Researcher: The target is a chromate resistance protein from an Acidobacteriota bacterium, possibly just one domain of it.

Its sequence is: MKKQYLNRSWVTRPRPGIDRVSSAWLIRRFIDPNAKFVFSDDPKRHPDAIPFDMFQAGGFGHRGEDCTFENLRKEFAIRDPKVATLAEIIHDADLADEKFGQGEGLGLDRVLIGWAQQGISDEELLRRGMELIDGLYHSSM

The starting minibinder, 88 residues long, is: MSRRRRRRRRRRSRRLRELYREALRRSNESDIGMEEAVEEVYDDFSDDFSEAGDEAELIELYEEESSGMRDFIKLLLRVLARRARRRR

A model of the two together, with the target as the first chain:
């Protein structure tokens, strides 16, 4: 068990898209059930928070050809087959390289973009987006 | 928009995705973060960015791209802005 990641704050950039929203869902469901999410362009403003998908070095993020969701799944050895299916969907939506041929995430990413453009707060964007990811997670069973 | 302009935008988008993947590789291998990695890619692949109209093309592509590619384009625009300030 990775206790260092329990009851933590996690920091990412404002206006989260599909990769960061789904990463936050994965964190709260499988890694840190009491995760608190903070939005900042500068991780140094939150030195006790764990960075994910920041533009600066450190924390979790894109690795090689993997998006942040995939990086977190591998780092925490999450074996749930529904999470594996989500990883393919999130990858194709974020990186747009058609690696897995999964189309569901493209539409969800556009919705998140649209809500951010409407001025929906980061906290509300995350709340709404995590509900979408949770629904998508349960759709395969 | 004409078929010819659409084909040009597709080729540009494909090339930008290749450069995005290169920036991702550098950020991971060199532990420098994406902002610095994108600057390195811009400098090393300057022929891909030598045209005067690149900013306008990047803004157009930004509106149509996925969130990941929007991040890359945002960082490219920051590099262009820094380079423009240095020329003054």
């Amino acid at each position: 068990m990775k206790k260092q990641y329990l009851n933590r704050s996690w920091v990412t950039r404002p206006r989260p898209g599909i990769d960061r929203v789904s990463s936050a869902w994965l964190i709260r469901r499988f890694i840190d059930p009491n995760a608190k999410f903070v939005f900042s362009d500068d991780p140094k403003r939150h030195p006790d928070a764990i960075p994910f998908d920041m533009f600066q070095a450190g924390g979790f993020g894109h690795r090689g050809e993997d998006c942040t969701f995939e990086n977190l799944r591998k780092e925490f050895a999450i074996r749930d087959p529904k999470v594996a299916t989500l990883a393919e969907i999130i990858h194709d939506a974020d990186l747009a390289d058609e690696k897995f041929g999964q189309g569901e995430g493209l539409g969800l990413d556009r919705v998140l973009i649209g809500w951010a453009q409407q001025g929906i707060s980061d906290e509300e964007l995350l709340r709404r987006g995590m509900e979408l990811i949770d629904g998508l997670y349960h759709s395969s069973m | 928009m004409s078929r010819r302009r659409r084909r040009r935008r597709r080729r540009r988008s494909r090339r930008l995705r290749e450069l995005y993947r290169e920036a991702l590789r550098r950020s991971n291998e060199s532990d420098i973060g994406m902002e610095e990695a994108v600057e390195e890619v811009y400098d090393d692949f300057s022929d891909d960015f030598s045209e005067a109209g690149d900013e306008a093309e990047l803004i157009e592509l930004y509106e149509e791209e996925s969130s990941g590619m929007r991040d890359f384009i945002k960082l490219l625009l920051r590099v262009l802005a820094r380079r423009a300030r240095r020329r003054r």

Where does it sit?

Modeller: Against a mix of helices and loops. The target presents F55 and H62 to G64 in loops, an acidic stretch around D94, and helical D109, R110 and I113. All structures and effects here are computed, and none is confirmed by experiment.

Researcher: The first step is R to Q at position 70, in the binder's helix 4. What happens?

Modeller: It is predicted to improve binding. The arginine lies against the target's I113 but brings positive charge close to its R110. Glutamine only grazes I113, while binder E63 gains a hydrogen bond to target Q117. Relief of charge repulsion is the likely benefit. Q70 enters the baseline, the best design so far.

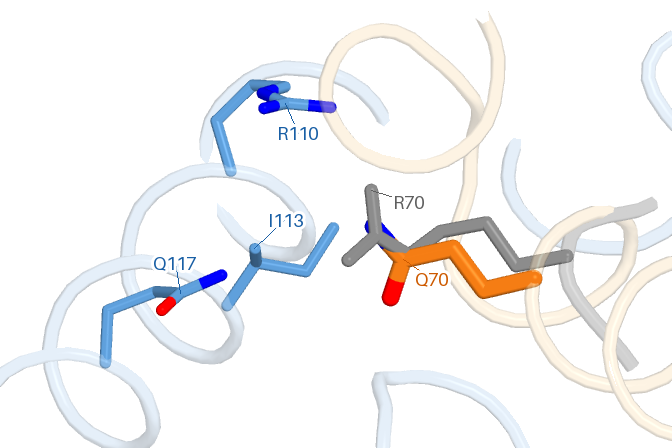
R to Q at position 70 with target R110, I113 and Q117, showing the old side chain in gray, the new in orange and the target's residues in blue. The close-ups each come from a single predicted structure, whose polar contacts are dashed; the discussion ignores those that don't recur across predictions.

Researcher: And R to G at position 87, at the end of helix 4?

Modeller: Predicted affinity is essentially unchanged. Neither residue keeps a contact with the target. The bond from binder E63 to target Q117 disappears without evident cost, and the baseline keeps R87.

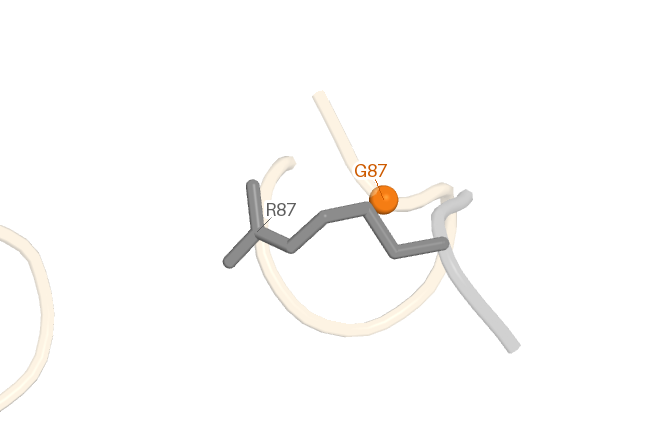
R to G at position 87, with the old binder laid onto the new pose and no target residue near enough to draw.

Researcher: What about Y to R at position 20, in helix 1?

Modeller: Predicted affinity increases. The tyrosine hydrogen-bonds to the backbone of target D94 and rests against L95. Arginine gives up the L95 contact, keeps the hydrogen bond and adds a salt bridge to D94. Pairing with that acid seems worth more than the lost packing. The mutation is carried forward.

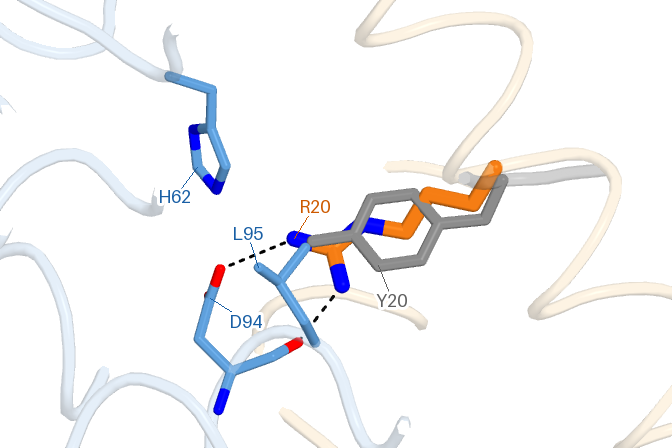
Y to R at position 20, with target H62, D94 and L95.

Researcher: How does S to A at position 27, also in helix 1, fare?

Modeller: Predicted binding stays about level. Neither side chain engages the target, although neighboring binder N28 loses its hydrogen bond to the backbone of target H62. S27 stays.

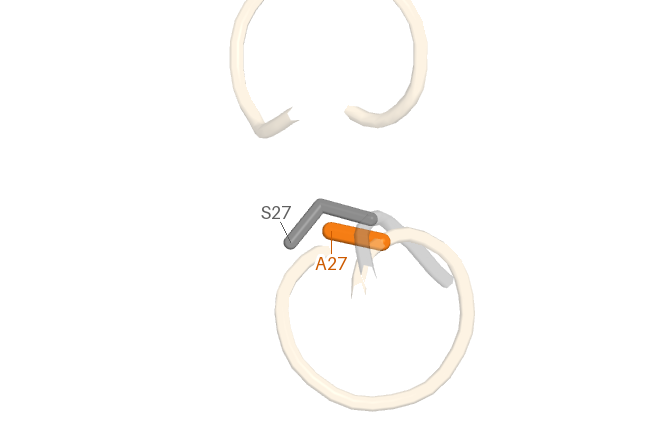
S to A at position 27, with no target residue in drawing range.

Researcher: Take L to M at position 75, in helix 4.

Modeller: That is predicted to impair binding. Both side chains lie against target F55, so the contacts alone don't explain it. The bond from binder N28 to target H62 goes too, but its loss was harmless in the previous step. Branched leucine may fit the ring better than flexible methionine. The baseline retains L75.

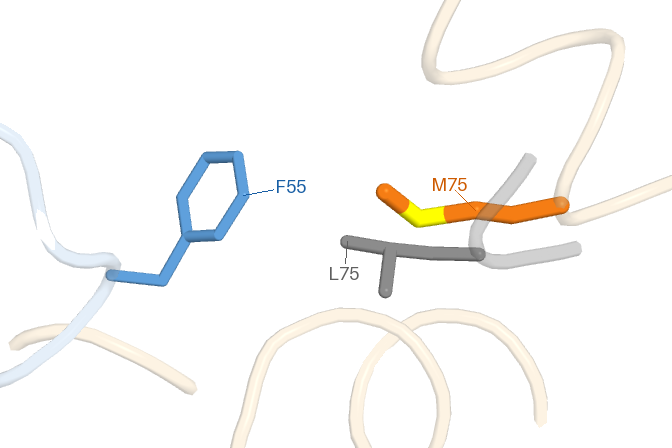
L to M at position 75, with target F55.

Researcher: What does E to D at position 65, in the loop before helix 4, do?

Modeller: Predicted affinity decreases. Either residue bonds to target R110 through its backbone, but the surroundings change. Binder E63 loses its own backbone bond to R110, and binder D71 comes near the like-charged target D53. Binder R20 gains contact with target L95, and binder N28 trades the backbone of target H62 for that of G64. The shorter side chain may seat the loop less well. E65 remains.

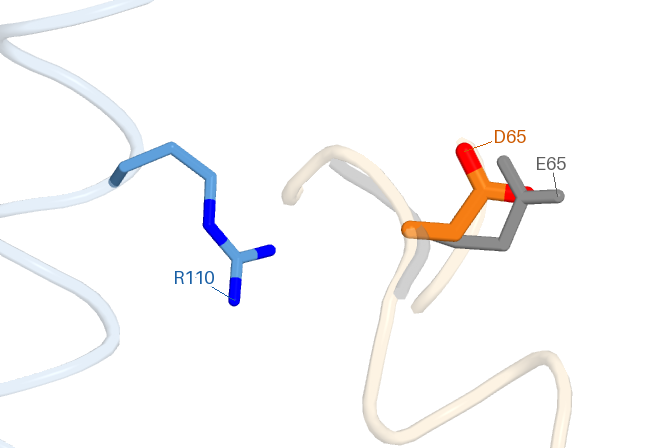
E to D at position 65, with target R110.

Researcher: And E to A at position 63, in helix 3?

Modeller: There is little predicted effect. The hydrogen bond to target R110 comes from the backbone, so alanine makes it as well. Binder N28 again lets go of target H62. The baseline is unchanged.

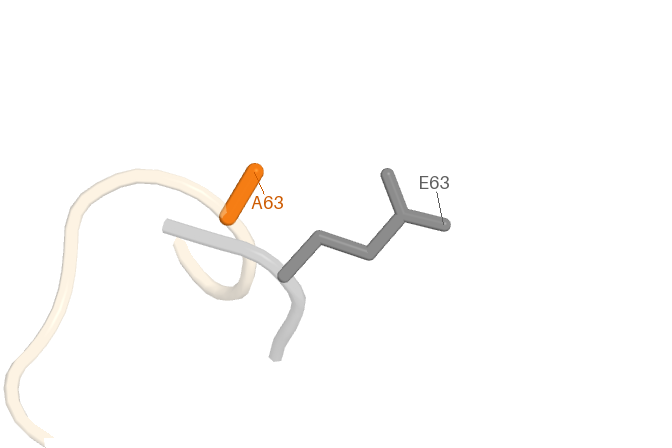
E to A at position 63, with no target residue close enough to show.

Researcher: Next door, what about E to N at position 64?

Modeller: Predicted affinity holds steady. Both residues only brush target R110, which suggests the negative charge contributes little here. E64 is kept.

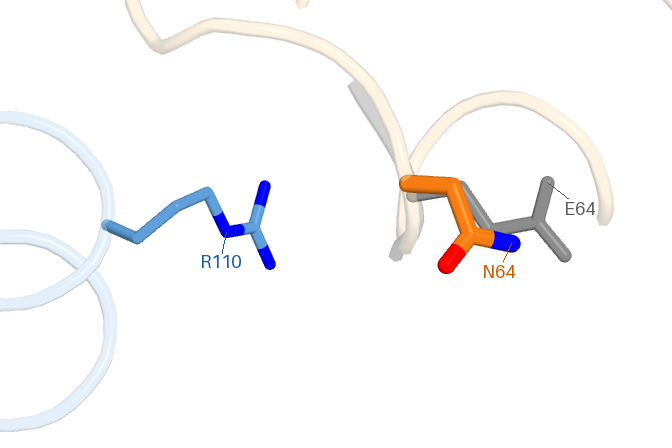
E to N at position 64, with target R110.

Researcher: How about N to S at position 28, in helix 1?

Modeller: This mutation is predicted to improve binding. Asparagine hydrogen-bonds to the target's H62 backbone and to its R63, and also leans against R63. Serine keeps that packing but bonds to the backbone of G64 instead. A smaller polar group may nestle more comfortably against this loop, so fit could matter more than the number of bonds. S28 joins the baseline.

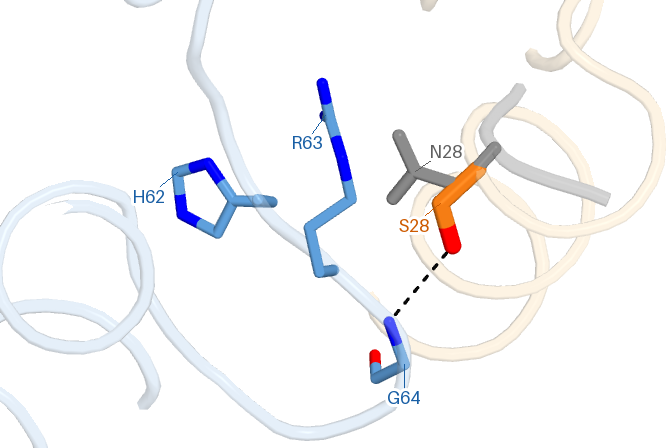
N to S at position 28, with target H62, R63 and G64.

Researcher: What follows from S to A at position 67, at the start of helix 4?

Modeller: No real change in predicted binding. Alanine loses the side-chain hydrogen bond to target D109 but keeps the backbone one and the contact with I113. Elsewhere, binder R21 picks up target L95 and A96, while binder E35 loses its backbone bond to target F55. These changes may offset each other. S67 stays.

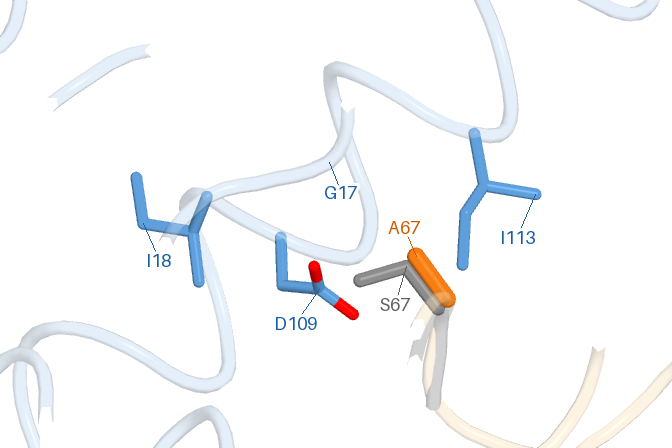
S to A at position 67, with target G17, I18, D109 and I113.

Researcher: And M to E at position 34, in helix 2?

Modeller: Predicted affinity is about the same. Glutamate preserves both the backbone-to-backbone hydrogen bond with target F55 and the packing against it. Its charge lands near target D53, and binder E63 loses target Q117, without apparent penalty. The backbone may be what counts here. The baseline keeps M34.

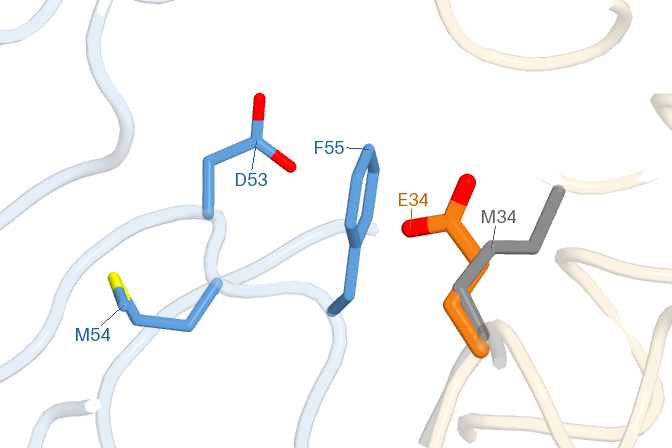
M to E at position 34, with target D53, M54 and F55.

Researcher: What about I to M at position 59, in helix 3?

Modeller: The prediction hardly moves. Neither residue has a lasting contact with the target, and I59 is retained.

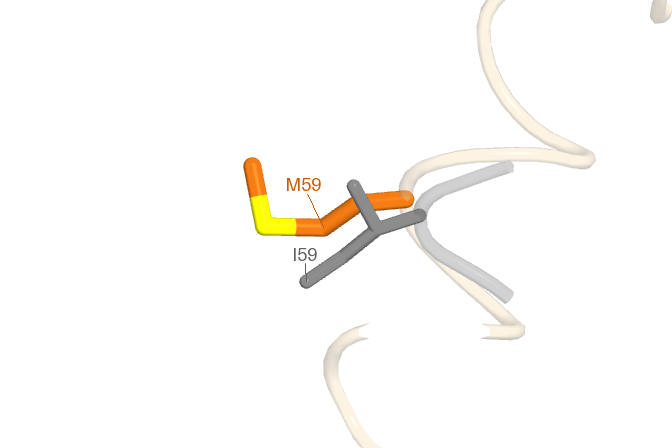
I to M at position 59, with no target residue near enough to draw.

Researcher: How does M to Q at position 69, in helix 4, turn out?

Modeller: It is neutral for predicted binding. Although it lies between interface residues in the sequence, this position engages the target with neither side chain. M69 remains.

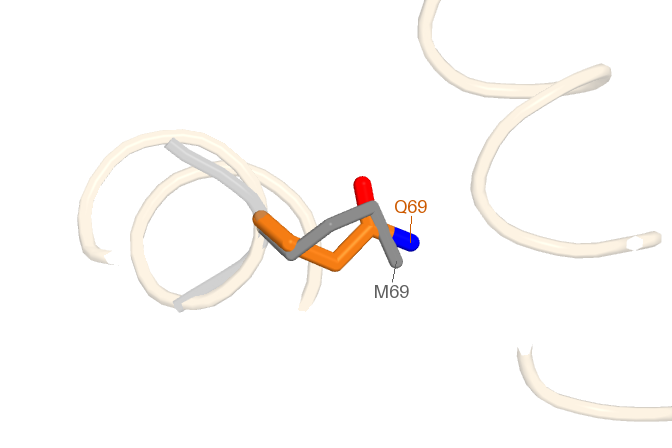
M to Q at position 69, with no target residue in drawing range.

Researcher: And L to K at position 75?

Modeller: Predicted affinity decreases sharply. Leucine sits against target F55, whereas the lysine variant has no reliable placement on the target, so its contacts can't be read. Plausibly a charge is unwelcome in this hydrophobic spot. Since methionine also falls short, shape seems to matter as well. L75 stays.

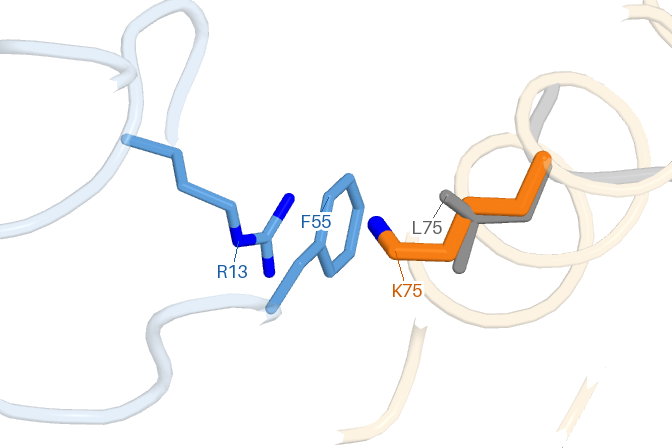
L to K at position 75, with the variant laid onto the earlier design's pose beside target R13 and F55.

Researcher: A turn further along, what does R to L at position 78 do?

Modeller: It leaves predicted binding much as it is. Arginine just skims target F55, and leucine makes no persistent contact, so the hydrophobic patch is not extended. The baseline keeps R78.

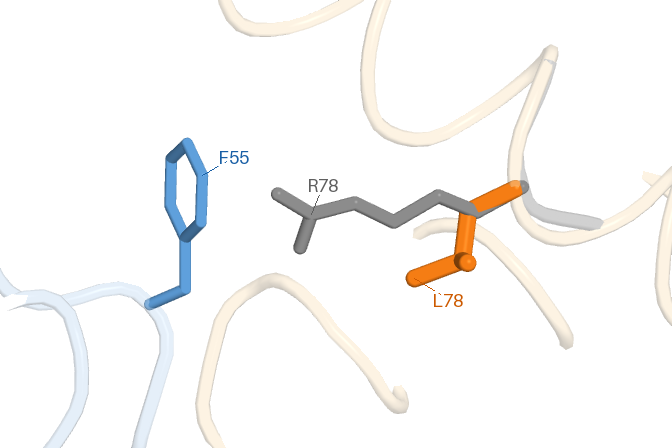
R to L at position 78, with target F55.

Researcher: What about Q to Y at position 70?

Modeller: It is predicted to impair binding severely. Glutamine lightly touches target R110 and I113. Tyrosine lies against target R15 instead, and the binder shifts. Binder E63 and E65 lose their backbone bonds to R110, and E63 also loses target Q117. The ring is probably too bulky for the original arrangement. Together with the arginine result, this suggests a modest, uncharged side chain suits the position. Q70 is kept.

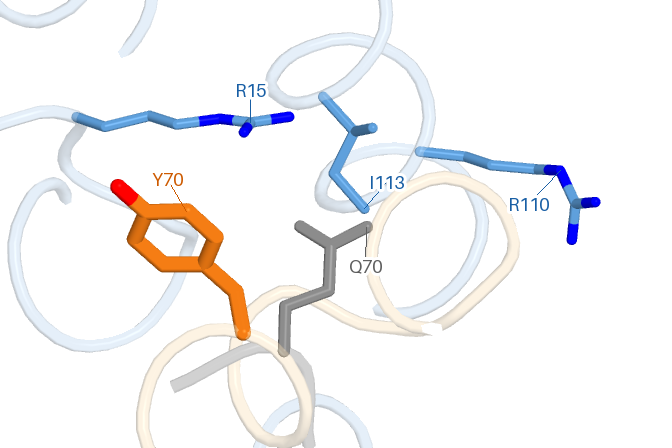
Q to Y at position 70, with target R15, R110 and I113.

Researcher: And R to M at position 17, in helix 1?

Modeller: Predicted affinity shows no appreciable change. Both residues make only glancing contact with target A96, so the baseline stands.

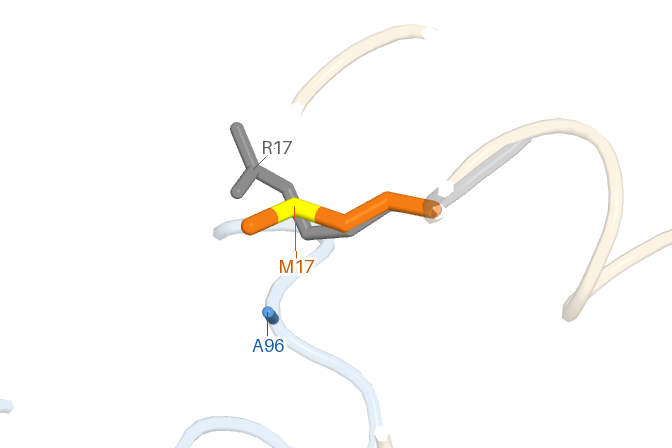
R to M at position 17, with target A96.

Researcher: Which design is best overall?

Modeller: The one combining R to Q at position 70, Y to R at position 20 and N to S at position 28. Its predicted binding is far better than the starting design's, and its interface is modelled with confidence.

Its sequence is: MSRRRRRRRRRRSRRLRELRREALRRSSESDIGMEEAVEEVYDDFSDDFSEAGDEAELIELYEEESSGMQDFIKLLLRVLARRARRRR

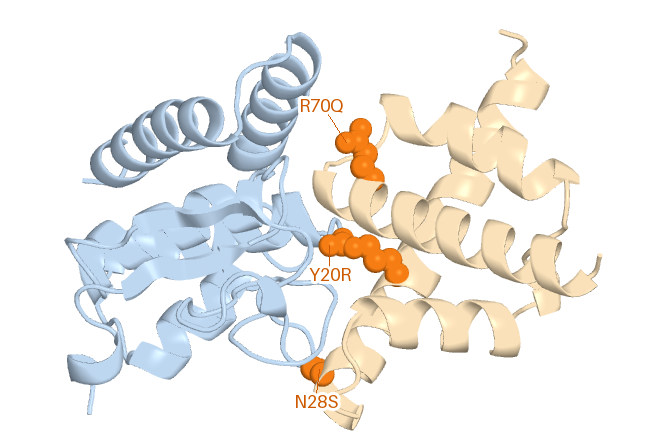
The whole final complex, with the target in pale blue, the binder in pale orange and the side chains that differ from the start as orange spheres.

Researcher: So what does this target want from a binder?

Modeller: The predictions favor a hydrophobic contact with target F55, surrounded by well-matched polar ones. Leucine is the preferred residue among those tried at binder position 75. Binder M34 and D71 also lie against F55, the backbones of binder 34 and 35 bond to it, and D71 forms a salt bridge with target R13.

On helix 1, they favor arginine at position 20 to pair with target D94, and a small polar serine at 28 against target R63 and G64. Binder L24 rests on target H62, though it is untested.

Target R110 is held by the backbone of binder residues 63 to 65. The side chains at 63 and 64 tolerate the substitutions tried, but 65 prefers glutamate to aspartate. Binder 67 meets target D109 and I113 as either serine or alanine, and position 70 does best with neutral glutamine.

The predictions argue against positive charge or a bulky ring at binder 70, methionine and especially lysine at 75, and a shorter acid at 65. Mutations at positions with little or no target contact offer no predicted gain.